# A nanobody against an AlpA family phage regulatory protein

The target was an AlpA family phage regulatory protein from Methylobacterium, possibly a single domain of it.

Target sequence: MTILQSLPPDIARRRIIGTRDAAAYCGVSEKTFRRMQAAGTIPEPLKLSIRKLGWRIGDLLDWQDCRQTGRAWKDCQGVNAASTPA

Starting nanobody, numbered sequentially along the chain: QVQLQESGGGLVQAGGSLRLSCAASGGTFSNSIMGWFRQAPGKEREFVAASEGIGGSPYYADSVRGRFTISRDNAKNTVYLEMNSLKPEDTAVYYCAADRNSVPGSSSLEINFFWGQGTQVTVSS

Co-folded model of the target and the binder:
Amino acid sequence: MTILQSLPPDIARRRIIGTRDAAAYCGVSEKTFRRMQAAGTIPEPLKLSIRKLGWRIGDLLDWQDCRQTGRAWKDCQGVNAASTPA
Amino acid sequence: QVQLQESGGGLVQAGGSLRLSCAASGGTFSNSIMGWFRQAPGKEREFVAASEGIGGSPYYADSVRGRFTISRDNAKNTVYLEMNSLKPEDTAVYYCAADRNSVPGSSSLEINFFWGQGTQVTVSS
């Protein structure tokens, strides 16, 4: 049985998914997603093991928000970081 | 088949302590959110505590912060809830939850968990 559950955003954003699911989440093929990773146009992955990458859901959400502004991801990273007091 | 087995529930007097355990089998959850929810009679299931699999601090509901401690042993695929200074308000069925690590096809922050059967905790005055 599938039961979806909301968590406080702080912990839900830390959820990690693999490359296949991250590509699907972004609406692109895995091949396209890897090309975007190599070009630096998506969030940097976590290295979970020697050959296993993961992405935090929160980073992918921030990337989607960035796309709606028409800015490149590298330019949004500064904005997203600057919106949190240093 | 993924299975979550809770243990450690029981009857305890107010001010007492209990330690719940949840052993996961049929999968690997070292990179997954695991946590605890509870449901008191006549109330909705509510979040208690969560442990992410990598690099983060545990997260607690405000009602249990400072009294409950979540921890995990990835080698045993097990998460623990140490409950101290228990109050009658903590009386509930406690459910272990483990992230399936699947996306339901939306940008929602909702998580599809595997759930245990629950263990009863009763705190008497």

All structures and binding effects described here were predicted by computation, and none was measured in a laboratory.

## The binder's CDR2 and CDR3 loops

The first trial changed serine 102 to glutamine in CDR3, and scoring suggested essentially unchanged binding. Both residues hydrogen-bonded to target Arg15 through the backbone, which probably made the side chain unimportant. The starting design remained the template, the best design so far, on which the next edit was made and judged.

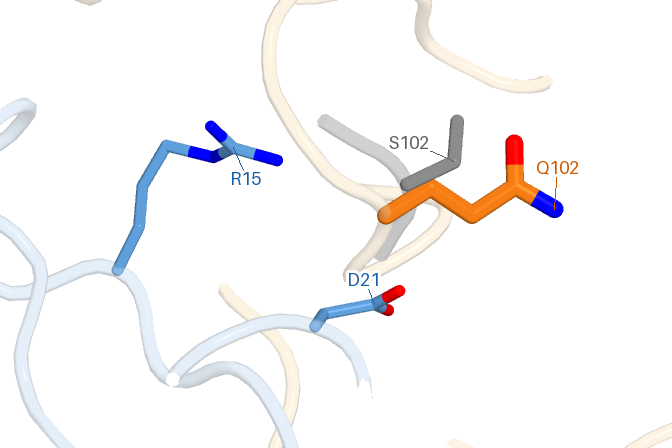
Serine 102 to glutamine, with the old side chain in gray, the new one in orange, and target Arg15 and Asp21 in blue. Only one of the repeated predictions is pictured each time, with dashes for its possible hydrogen bonds; the text goes by what most predictions agree on, which may be fewer bonds.

With glycine 56 changed to histidine in CDR2, predicted binding stayed about level. Glycine had only grazed target Arg14, and histidine found no lasting partner, so little was lost or gained there. The edit was not kept.

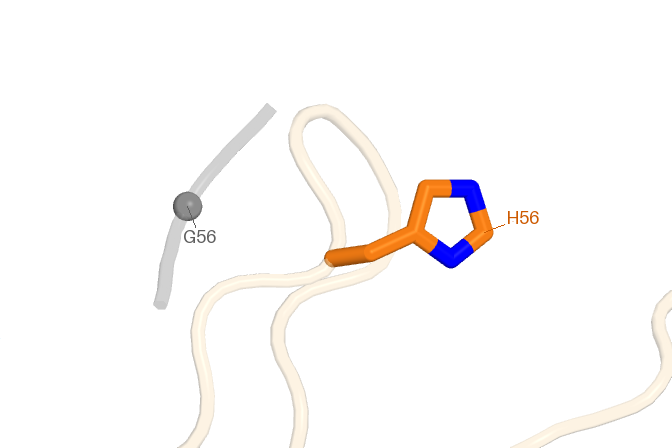
Glycine 56 to histidine, with no target residue near enough to be drawn.

The variant combining isoleucine 54 to threonine, serine 107 to threonine and glutamate 110 to aspartate was predicted to be strongly affinity-reducing, and gave no reliable complex. In the template, Ile54 of CDR2 lay against target Ile16 and Glu110 of CDR3 against target Leu4, while Ser107 had no steady partner. Shortening both packing side chains may have cost nonpolar contact, but no edit was tested alone.

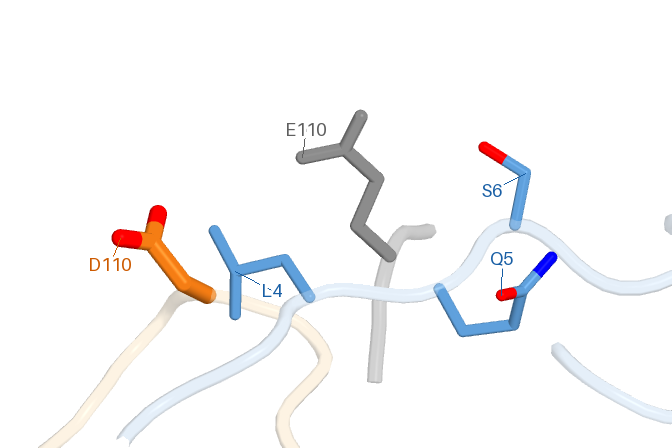
Glutamate 110 to aspartate, overlaid on the template's pose beside target Leu4, Gln5 and Ser6.

When introduced together into CDR3, aspartate 99 to serine, leucine 109 to glycine and asparagine 112 to arginine severely impaired modelled binding and left the binder's placement uncertain. Binder Asp99 had formed a salt bridge with target Arg15, Leu109 had covered target Ala12 and Leu61, and Asn112 had met target Thr2 and Leu4. Removing both a charge pair and a hydrophobic side chain offered a plausible explanation.

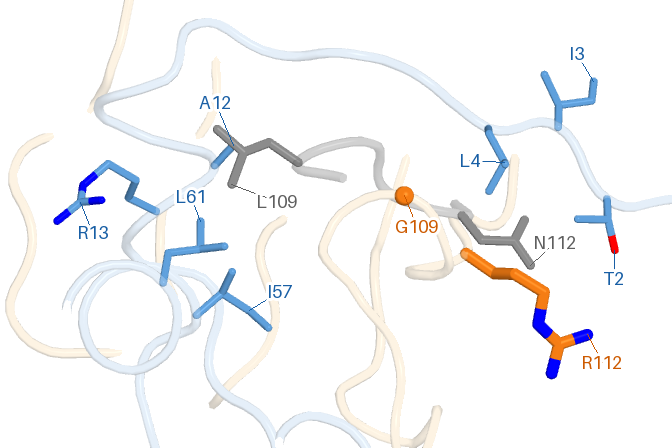
Leucine 109 to glycine and asparagine 112 to arginine, overlaid on the template's pose near target Thr2, Leu4, Ala12 and Leu61.

Scoring tyrosine 59 to phenylalanine, asparagine 101 to histidine and serine 102 to arginine suggested much the same binding, and the template stood. Phe59 in CDR2 still rested on target Asp10 and Ile11 and exchanged Pro8 for Arg14, so the hydroxyl appeared dispensable. Binder His101 lost asparagine's hydrogen bond to the backbone of target Ile16, while Arg102 kept the backbone bond to target Arg15.

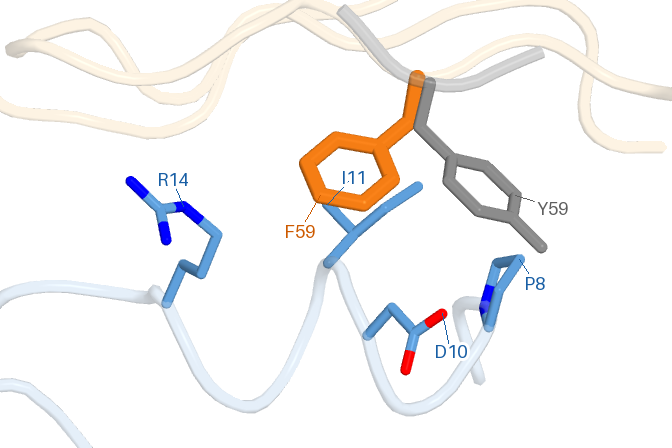
Tyrosine 59 to phenylalanine beside target Pro8, Asp10, Ile11 and Arg14.

## The surfaces around target Ile11 and Ile17

With asparagine 31 changed to serine, isoleucine 33 to asparagine and valine 103 to tyrosine, computed binding fell sharply, and no dependable pose emerged. In CDR1, Asn31 had only brushed the target, but Ile33 had nestled against target Leu7, Ile11 and Arg15. Val103 of CDR3 had touched target Ile17 and Tyr25. Polarity at position 33 and bulk at 103 could each have disturbed this largely nonpolar packing.

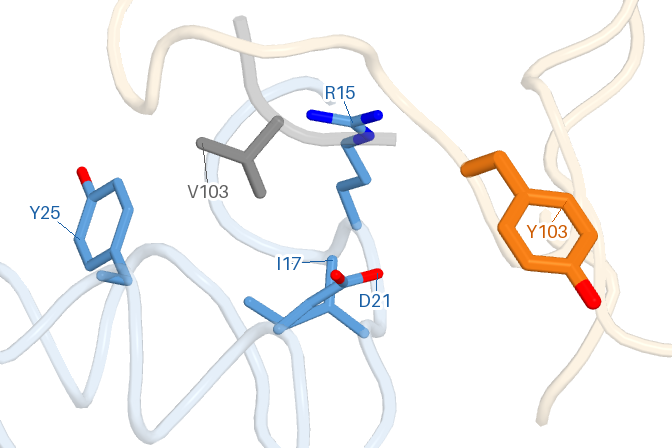
Valine 103 to tyrosine, overlaid on the template's pose near target Arg15, Ile17, Asp21 and Tyr25.

Tyrosine 59 to leucine, aspartate 99 to leucine and serine 107 to proline together greatly reduced predicted affinity, and the binder could not be placed with confidence. The edits removed the ring lying on target Pro8, Asp10 and Ile11 and, again, the carboxylate paired with target Arg15. Proline may also have constrained CDR3, and these effects could not be separated.

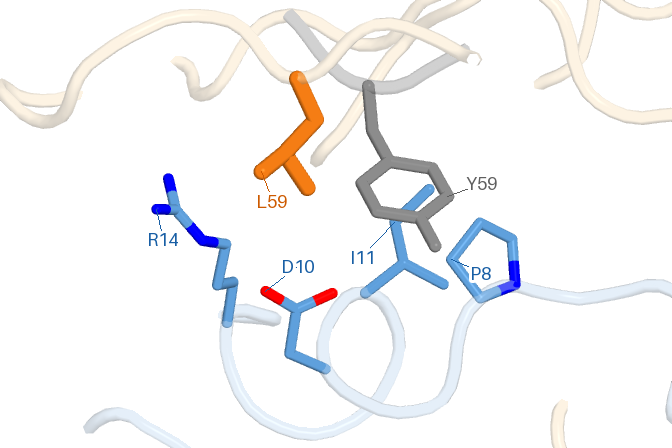
Tyrosine 59 to leucine beside target Pro8, Asp10, Ile11 and Arg14.

Introduced alone, valine 103 to histidine impaired predicted binding. The complex was too uncertain to show new contacts, but the larger, more polar ring probably suited target Ile17 and Tyr25 less well than compact valine had.

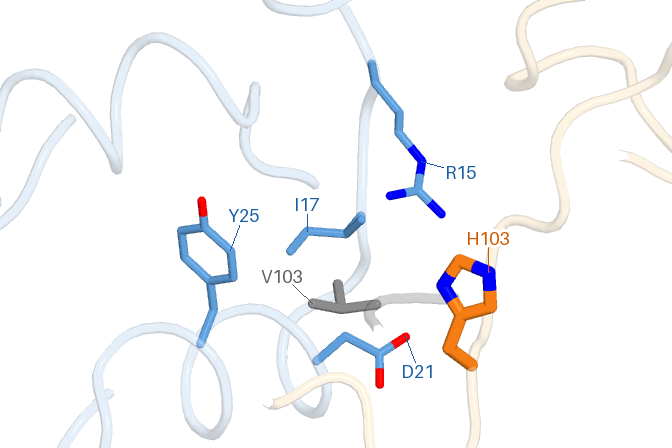
Valine 103 to histidine, overlaid on the template's pose near target Arg15, Ile17, Asp21 and Tyr25.

Scoring isoleucine 33 to glutamine suggested far poorer binding, with no trustworthy pose. An amide had again replaced the hydrocarbon facing target Leu7, Ile11 and Arg15, this time as the only edit, which implied that the site needed a hydrophobic partner. The template was still the starting design.

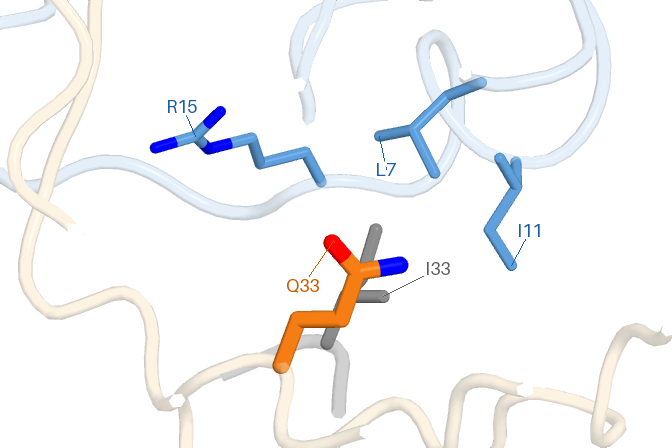
Isoleucine 33 to glutamine beside target Leu7, Ile11 and Arg15.

## CDR3, the target's N-terminus and target Tyr25

With arginine 100 changed to alanine, predicted binding went up, and the variant became the template. Arginine had made no stable contact, and alanine only skimmed target Thr2. Nearby, binder Phe113 gained a backbone-to-backbone hydrogen bond with target Ile3 and Phe114 settled on target Thr2, although binder Asn101 and Glu110 lost their contacts with target Ile16 and Leu4. Removing a long, charged side chain may have let the target's N-terminus approach the loop.

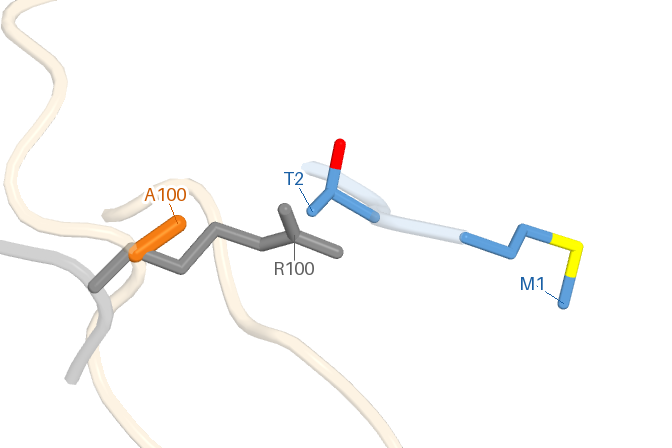
Arginine 100 to alanine beside target Met1 and Thr2.

The variant carrying serine 107 to glutamine, serine 108 to tyrosine and phenylalanine 113 to asparagine was computed to be strongly affinity-reducing and had no well-defined pose. In the new template, Ser107 had hydrogen-bonded to target Gln64, the Ser108 backbone had bonded to target Tyr25, and Phe113 had lain on target Gln5 and Leu7. Crowding at the serines or loss of the ring could have been responsible.

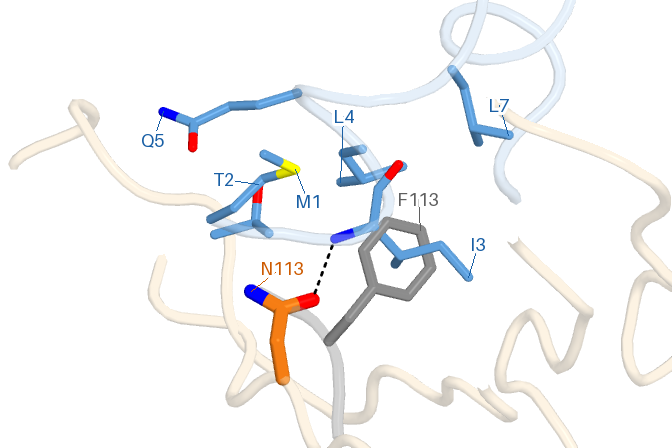
Phenylalanine 113 to asparagine beside target Met1 through Gln5 and Leu7.

On its own, serine 108 to arginine greatly impaired modelled binding, leaving no credible complex. Serine's bond to target Tyr25 had used the backbone, so that contact did not explain the result. Both replacements tried here were large, hinting at limited room.

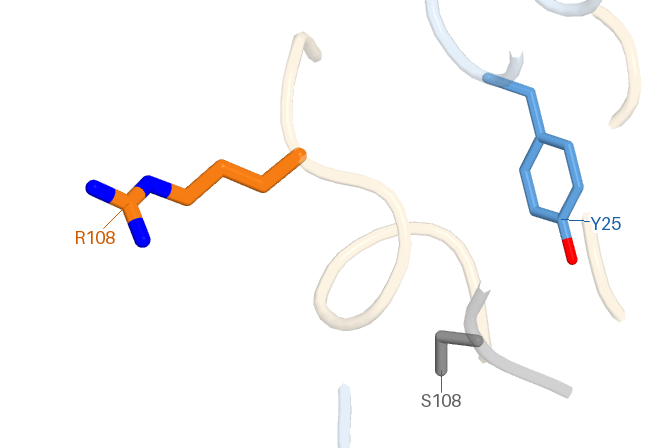
Serine 108 to arginine, overlaid on the template's pose beside target Tyr25.

Scoring glutamate 52 to aspartate, isoleucine 111 to phenylalanine and phenylalanine 113 to leucine suggested better binding, and all three entered the template. The pose shifted, moving the backbone pairing of binder residue 111 from target Gln5 to Ile3, and that of residue 113 from target Ile3 to Met1. Whereas Ile111 had touched target Leu7 and Arg15, Phe111 sat among target Ile3, Arg15, Ile17, Tyr25 and Ile57, a mostly hydrophobic pocket suited to a ring. Asp52 in CDR2 kept the salt bridge to target Arg14 but lost the one to Arg56. The gain belonged to the edits as a set.

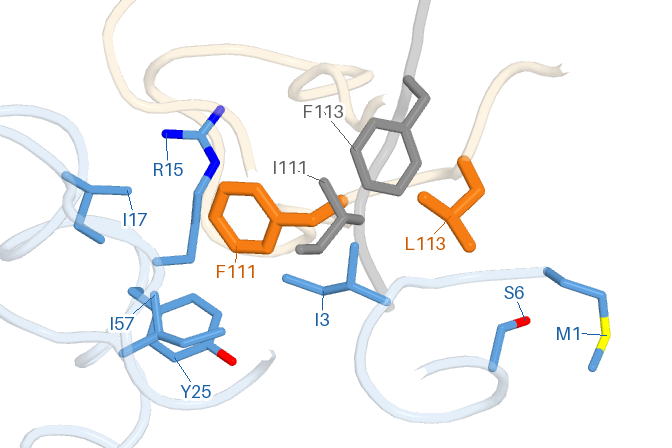
Isoleucine 111 to phenylalanine and phenylalanine 113 to leucine among target Met1, Ile3, Arg15, Ile17, Tyr25 and Ile57.

With phenylalanine 111 then changed to leucine, predicted binding went down, and phenylalanine was retained. Leucine preserved the backbone bond to target Ile3 but lost the packing in the pocket. Hydrophobicity alone was apparently insufficient without the ring's size and flat shape.

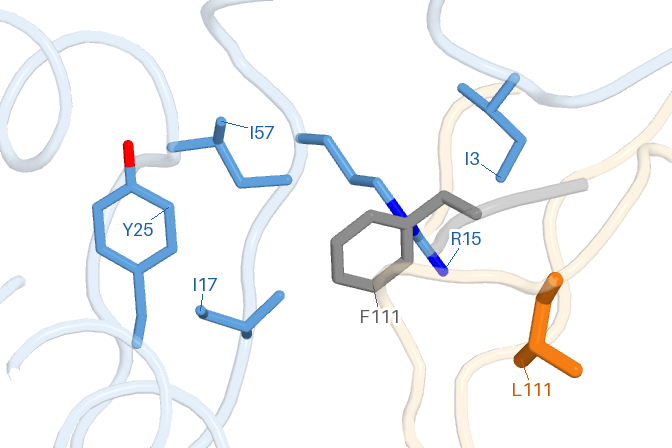
Phenylalanine 111 to leucine among target Ile3, Arg15, Ile17, Tyr25 and Ile57.

## Around target Arg15 and Ile3

Serine 57 to leucine, aspartate 99 to glutamate and glutamate 110 to phenylalanine together caused a large loss of predicted affinity, with the pose unresolved. Binder Ser57 had made a backbone hydrogen bond to target Arg14, Asp99 had touched target Ile3 and paired with Arg15, and Glu110 had lacked a steady contact. Glutamate 99 kept the charge but may have been too long, although either companion edit could have caused the loss.

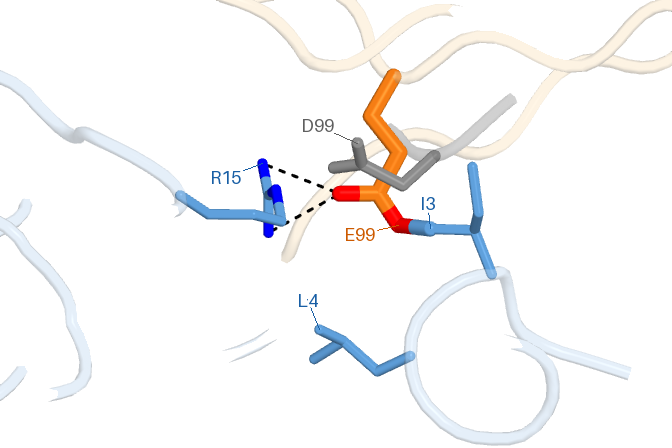
Aspartate 99 to glutamate beside target Ile3, Leu4 and Arg15.

When introduced together, glycine 56 to aspartate, asparagine 101 to aspartate and serine 102 to glycine improved computed binding and were carried forward. Binder Asn101 had made only glancing contacts, whereas Asp101 formed a salt bridge with target Arg15, despite lying near the like charge of target Asp21. Binder Asp56 and Gly102 had no steady partners, but Asp52 gained a salt bridge to target Arg56 and Ser108 a hydrogen bond to target Asp21. Added negative charge plausibly complemented the target's arginines, though no edit was isolated.

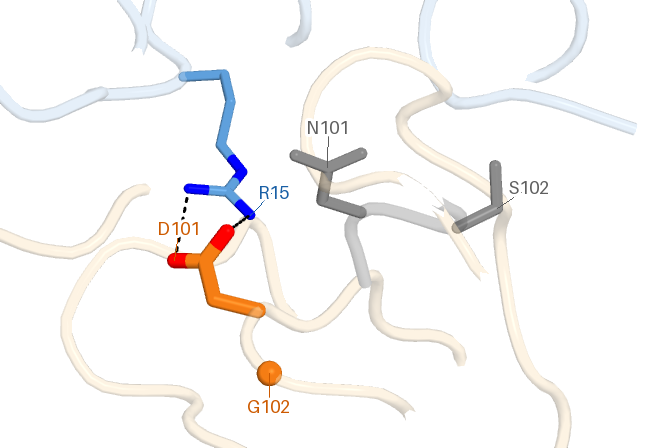
Asparagine 101 to aspartate and serine 102 to glycine near target Arg15, with the old binder overlaid on the new pose.

Scoring leucine 113 to threonine suggested much poorer binding, so leucine stayed. Threonine touched target Thr2 and Ile3 and hydrogen-bonded to the Ile3 backbone, but the backbone pairing with target Met1 disappeared, as did the packing of binder Phe111 on target Ile3. The new polar bond may have drawn the target's N-terminus into a less favorable position.

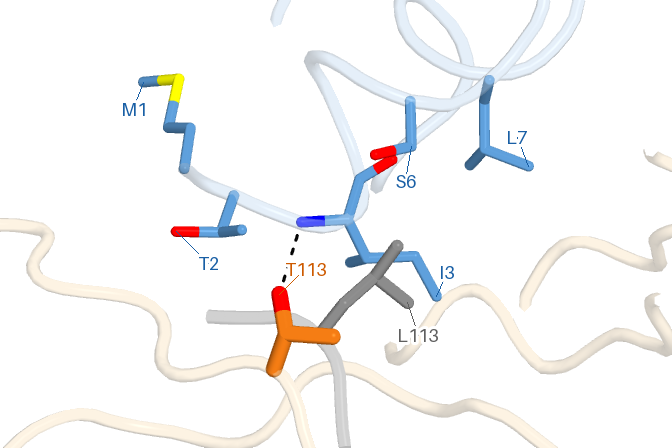
Leucine 113 to threonine beside target Met1, Thr2, Ile3, Ser6 and Leu7.

## The whole interface

The best design, predicted to bind far better than the start, carried Asp52, Asp56, Ala100, Asp101, Gly102, Phe111 and Leu113.

Final sequence: QVQLQESGGGLVQAGGSLRLSCAASGGTFSNSIMGWFRQAPGKEREFVAASDGIGDSPYYADSVRGRFTISRDNAKNTVYLEMNSLKPEDTAVYYCAADADGVPGSSSLEFNLFWGQGTQVTVSS

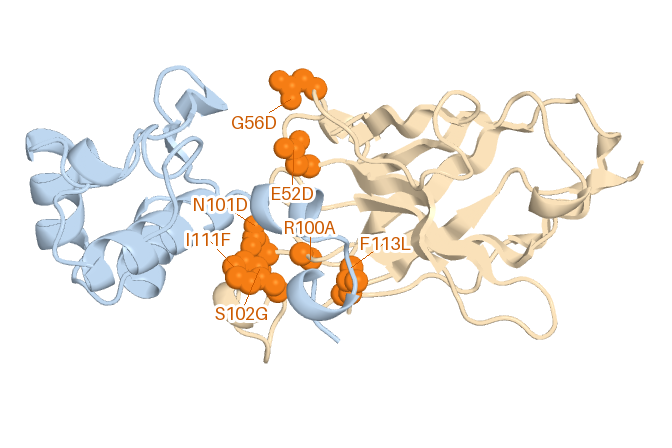
The final complex, with the target in pale blue, the binder in pale orange and side chains that differ from the start as orange spheres.

The predictions favored hydrophobic anchors supported by acidic side chains. The best-supported anchors were binder Ile33, against target Leu7 and Ile11, and an aromatic ring at binder position 111, among target Ile3, Ile17, Tyr25 and Ile57. Binder Phe37, Phe47, Ile54 and Tyr59 extended the packing, and the backbones of residues 111 and 113 paired with the target's N-terminus. Binder aspartates 99 and 101 met target Arg15, and aspartate 52 met target Arg14 and Arg56, although the evidence for these came from combined edits.

The predictions also favored alanine over arginine at binder position 100 and tolerated variety at 56 and 102. They argued against polar side chains at 33 and 113, bulky ones at 103 and 108, and trading the ring at 111 for a smaller aliphatic group.